Mutating a minibinder against a bacterial serine/threonine protein kinase

Target, a bacterial serine/threonine protein kinase (possibly one domain of it): MKHIIISLFLLGFAACGHVNFEPPEGFIELRKSDTVLRLVASDASALRVTYRENKKNGTTQFWAEIFKRELTEFKGYKLVKEEPFREKAGVIFELLAPFNNSEFHYTVAVLTNEDDVYVIELGAEKAVYDKHRKAFLDLVTTIYKDEIK

Starting minibinder: MRRRRREAAEAVYRALLRYLDDLKLSPRVRRYFERFIEAALELILEFEPDIDDFEDIYELALEALEFAIDMYVFPNRDPDEDEE

All structures and binding effects here are predicted by computation, and none is measured.

Round 1 changes the binder's glutamate 81 to aspartate, and predicted binding is essentially unchanged. This tail residue only grazes the target's Arg31, and the shorter acid keeps no steady contact. The starting design remains the incumbent.

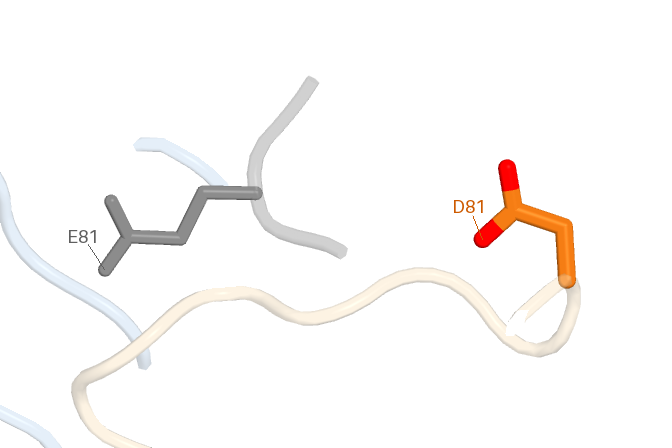
Glutamate 81 to aspartate, with the old side chain gray and the new one orange; target residues, blue in these close-ups, are too distant to appear. Each close-up shows one of several predicted models, with close polar atoms joined by dashes; a bond that most other predictions lack is treated as absent in the text.

Round 2 mutates glutamate 83 to glutamine, with no appreciable change in predicted binding. Neither side chain holds a contact with the target, so this charge in the tail seems to matter little. The incumbent stays.

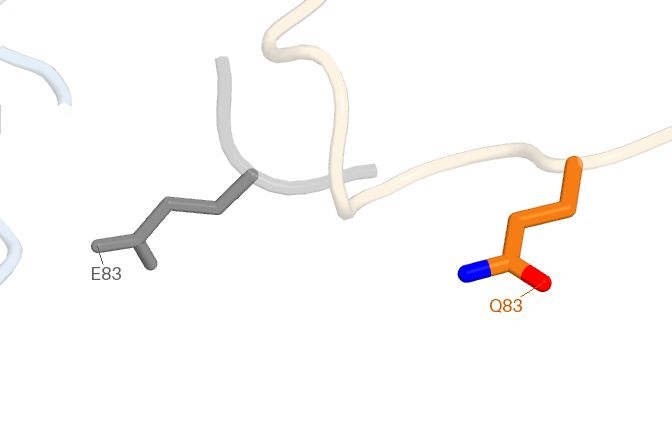
Glutamate 83 to glutamine, with no target residue close enough to draw.

Round 3 takes aspartate 80 to tryptophan. Predicted binding is about the same, and the mutation is set aside. The aspartate brushes the target's Arg31 and Arg38, while the large indole ring finds no lasting partner.

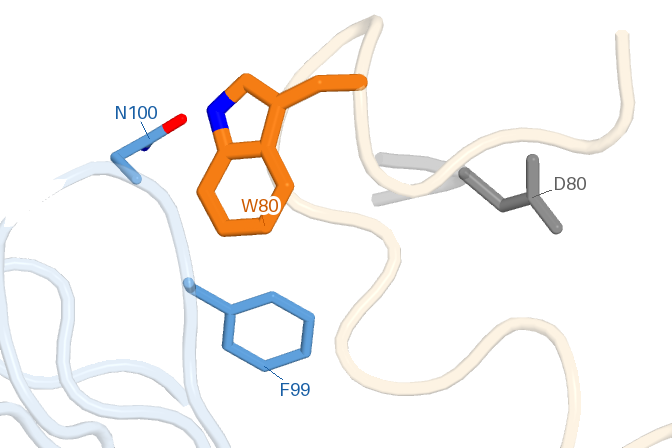
Aspartate 80 to tryptophan, shown with target Phe99 and Asn100.

Round 4, tyrosine 32 to methionine, reduces predicted binding. From the binder's helix 2, tyrosine hydrogen-bonds to the target's Glu70 and rests against Glu70, Phe74 and Lys75. Methionine keeps only the Phe74 contact, probably because it offers neither a hydroxyl nor a broad ring. Tyrosine stays.

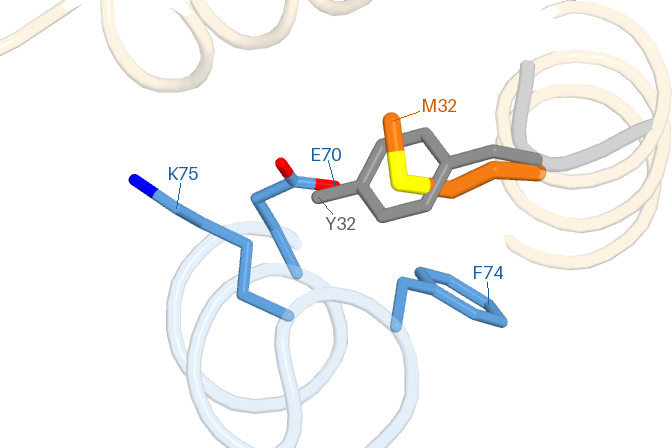
Tyrosine 32 to methionine, beside target Glu70, Phe74 and Lys75.

Round 5 changes glutamate 66 to glutamine, and predicted binding is improved. This helix 3 residue still lies against the target's Arg52, but a hydrogen bond replaces the salt bridge. The binder's Asp70 also pairs with Arg52, so a second negative charge may be unnecessary, though the contacts alone do not explain the gain. The Gln66 design becomes the incumbent.

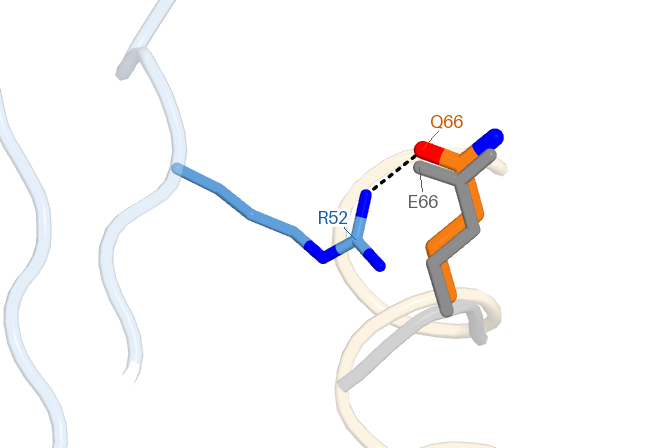
Glutamate 66 to glutamine, next to target Arg52.

Round 6 mutates glutamate 42 to methionine. Predicted binding is reduced, and glutamate is retained. The acid on helix 2 forms a salt bridge with the target's Arg69, which uncharged methionine only skims. The bridge from binder Glu59 to target Lys55 also disappears, so both losses may contribute.

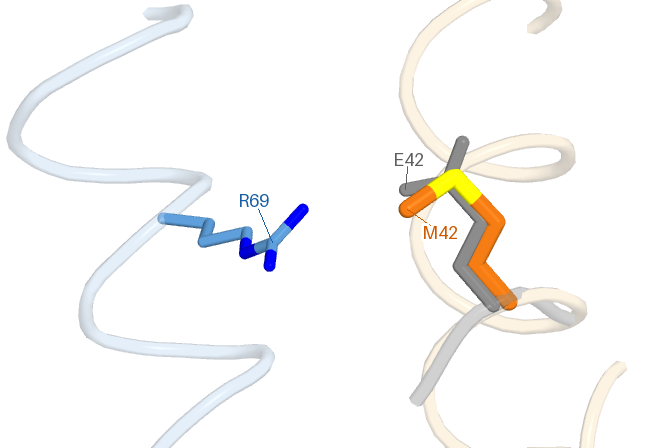
Glutamate 42 to methionine, near target Arg69.

In round 7, alanine 64 to methionine greatly reduces predicted binding. The helix 3 alanine sits against the target's Phe62 and Trp63, and methionine reaches Ile66 as well. However, binder Ala40 loses target Ile66, and binder Glu42 and Leu43 lose target Arg69. The added bulk probably pushes helix 2 out of place, and the incumbent stands.

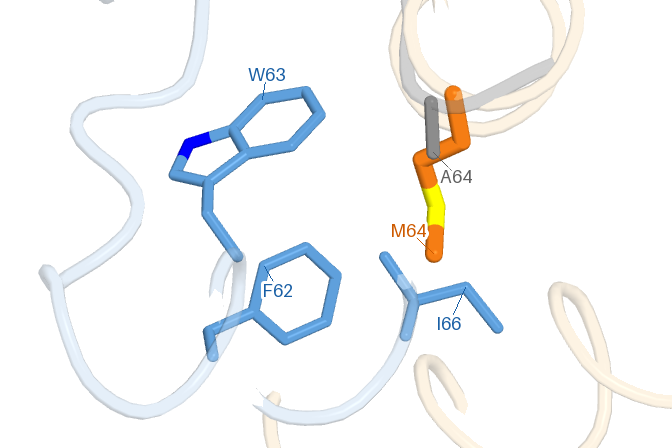
Alanine 64 to methionine, among target Phe62, Trp63 and Ile66.

Round 8 takes alanine 39 to serine, and predicted binding is reduced. On helix 2, serine keeps alanine's contact with the target's Phe74 and adds a hydrogen bond to Arg69, while binder Ala64 loses target Phe62. The new bond may not repay the cost of placing a polar hydroxyl beside a hydrophobic ring. The mutation is dropped.

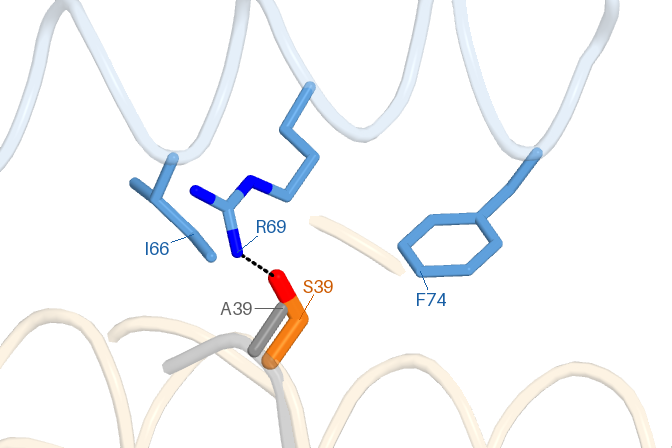
Alanine 39 to serine, with target Ile66, Arg69 and Phe74.

Round 9, leucine 43 to tyrosine, leaves predicted binding about level. Both side chains lie along the target's Phe62, Glu65, Ile66 and Arg69. This helix 2 position apparently has room for a ring but draws no net benefit from it, so leucine carries forward.

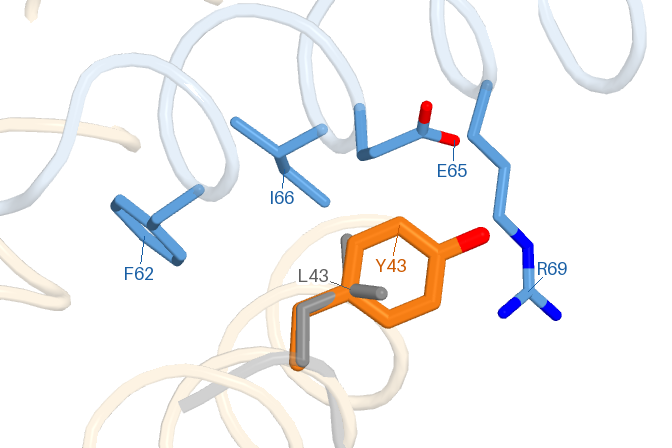
Leucine 43 to tyrosine, against target Phe62, Glu65, Ile66 and Arg69.

Round 10 changes alanine 40 to leucine. The result is reduced predicted binding, and the incumbent is kept. Alanine touches the target's Ile66 from helix 2, and leucine extends to Phe62 too. Meanwhile, binder Glu42 loses its bridge to target Arg69, and binder Glu48 loses packing against target Gly58 and Thr59. As at position 64, a larger group seems to disturb a close fit.

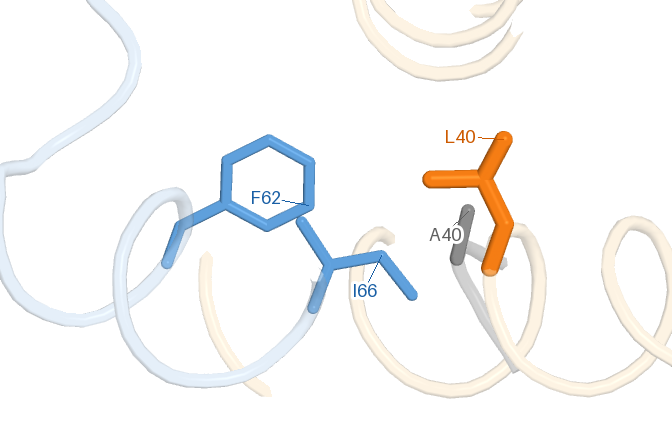
Alanine 40 to leucine, beside target Phe62 and Ile66.

Round 11 mutates glutamate 48 to serine, and predicted binding is sharply reduced. From the loop after helix 2, glutamate hydrogen-bonds to both the backbone and side chain of the target's Thr59 and nestles against Gly58, Thr59 and Phe62. Serine, apparently too short to reach that anchor, makes only a glancing contact with Phe62. Glutamate stays.

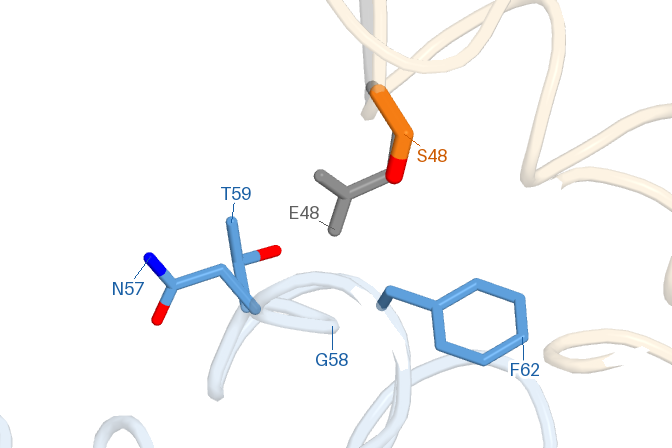
Glutamate 48 to serine, with target Asn57, Gly58, Thr59 and Phe62.

Round 12 takes alanine 39 to leucine, which improves predicted binding. Alanine meets only the target's Phe74, whereas leucine spans Ile66, Arg69 and Phe74. Together with the serine result, this suggests a space suited to a larger nonpolar group. Binder Ala40 and Leu43 give up target Ile66 and Arg69, respectively. Farther away, new backbone hydrogen bonds join binder Met71 to target Arg48, and binder Pro75 and Arg77 to target Arg38, and these may also help. The design with Leu39 and Gln66 is now the incumbent.

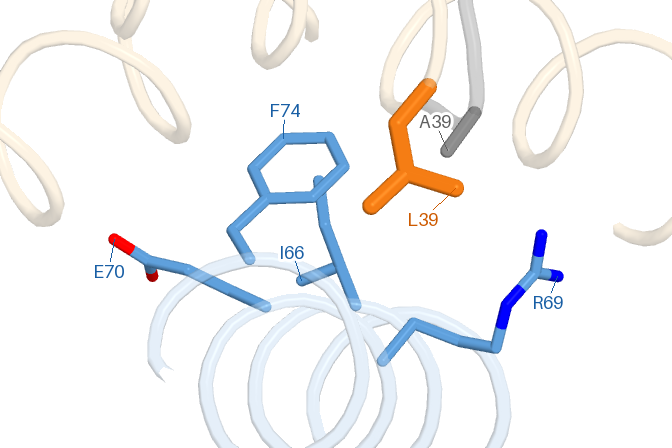
Alanine 39 to leucine, among target Ile66, Arg69, Glu70 and Phe74.

Round 13 changes the binder's phenylalanine 74 to isoleucine, and predicted binding is reduced. In the incumbent, this ring in the loop after helix 3 sits among the target's Tyr77, Ala97, Phe99, Phe104 and Tyr106. Isoleucine has no stable contact at all, suggesting that this aromatic patch needs a ring's shape and reach as well as hydrophobicity. Phenylalanine is retained.

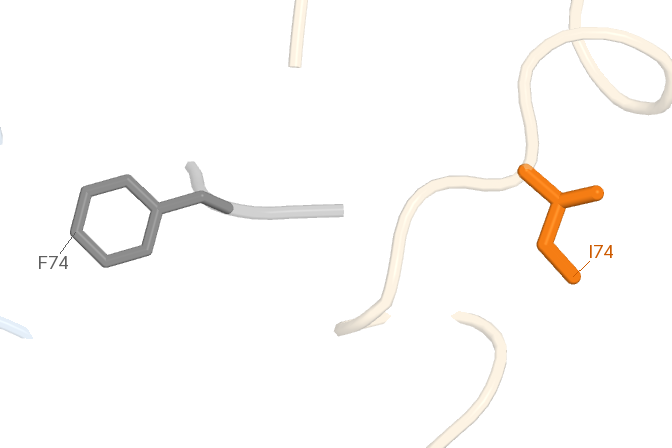
Binder phenylalanine 74 to isoleucine, with no target residue near enough to show.

In round 14, proline 75 to glutamate reduces predicted binding. Proline lies against the target's Arg48 and Tyr106 and makes a backbone hydrogen bond to Arg38. Glutamate trades these for a salt bridge with target Lys75, which loses its hydrogen bonds to the backbone of binder Met71 and Tyr72. Proline's rigidity probably helps hold this loop in position, and the incumbent stays.

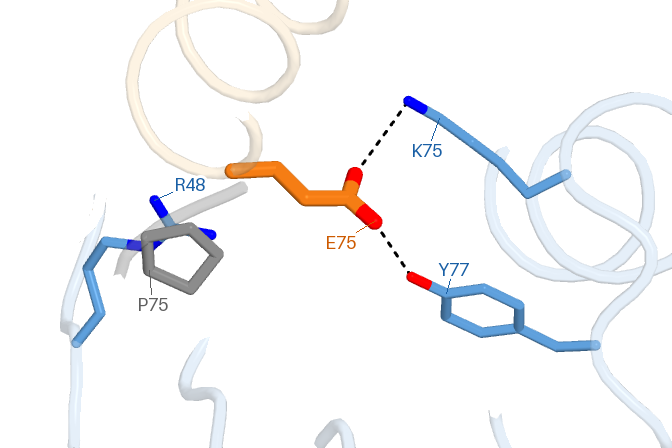
Proline 75 to glutamate, shown with target Arg48, Lys75 and Tyr77.

Round 15 mutates proline 79 to valine. Predicted binding is effectively unchanged, and the mutation is not kept. A faint contact with the target's Arg31 gives way to a faint one with Arg38, consistent with a loosely held tail.

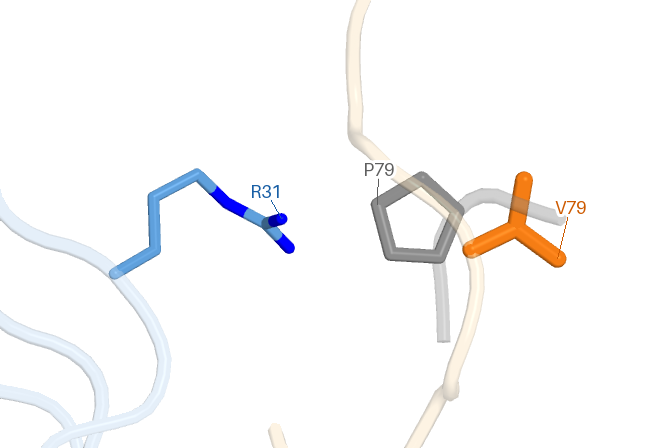
Proline 79 to valine, near target Arg31.

Round 16 takes alanine 64 to valine, and predicted binding is reduced. Alanine now touches only the target's Trp63, and valine adds Phe62 and Ile66. Yet binder Leu60 and Glu63 both lose target Trp63, and binder Glu48 loses packing against target Thr59. Like methionine, valine appears to gain contacts at its neighbours' expense, so alanine remains.

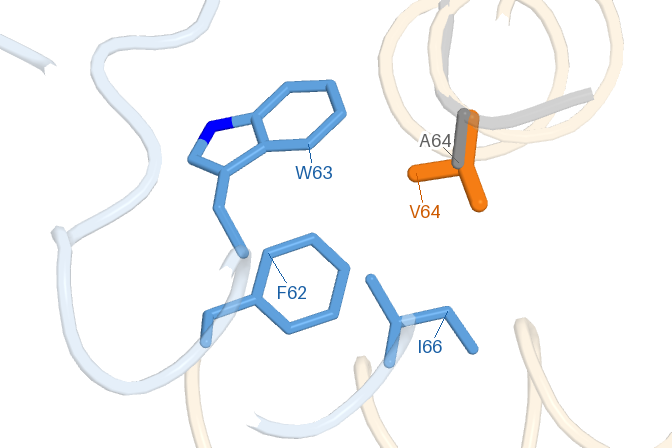
Alanine 64 to valine, among target Phe62, Trp63 and Ile66.

The best design overall is the round 12 incumbent, carrying glutamate 66 to glutamine and alanine 39 to leucine. Its modelled interface is confident, and its predicted binding is greatly improved over the start.

Final minibinder: MRRRRREAAEAVYRALLRYLDDLKLSPRVRRYFERFIELALELILEFEPDIDDFEDIYELALEALQFAIDMYVFPNRDPDEDEE

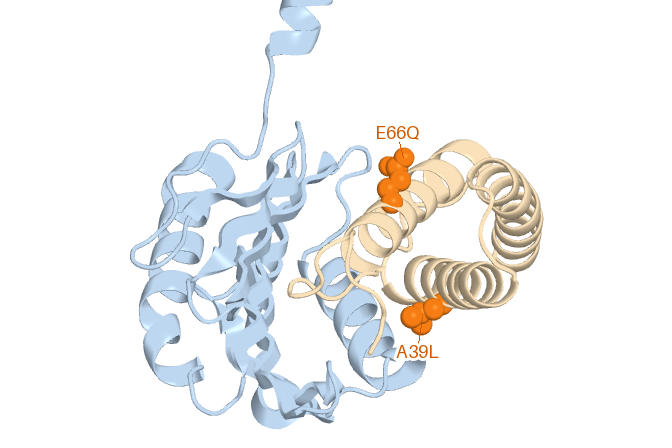
The final complex, with the target pale blue, the binder pale orange and the mutated side chains as orange spheres.

Along the target's helical face from Phe62 to Phe74, the predictions favor nonpolar side chains sized to the space available: leucine at binder position 39, leucine or tyrosine at 43, and small alanines at 40 and 64. Binder Phe36, Leu60 and Phe67 also make hydrophobic contacts, though they are untested. In the loop after helix 3, the binder does best with phenylalanine at 74, facing the target's aromatic patch, and proline at 75.

The favored polar pairs are binder Glu48 with target Thr59, binder Tyr32 with target Glu70, binder Glu42 with target Arg69, and neutral binder Gln66 with target Arg52. The predictions argue against shortening residue 48, removing the ring at 32 or 74, neutralizing 42, putting serine at 39 or glutamate at 75, and adding bulk at 40 or 64. Tail mutations at 79, 80, 81 and 83 make little predicted difference.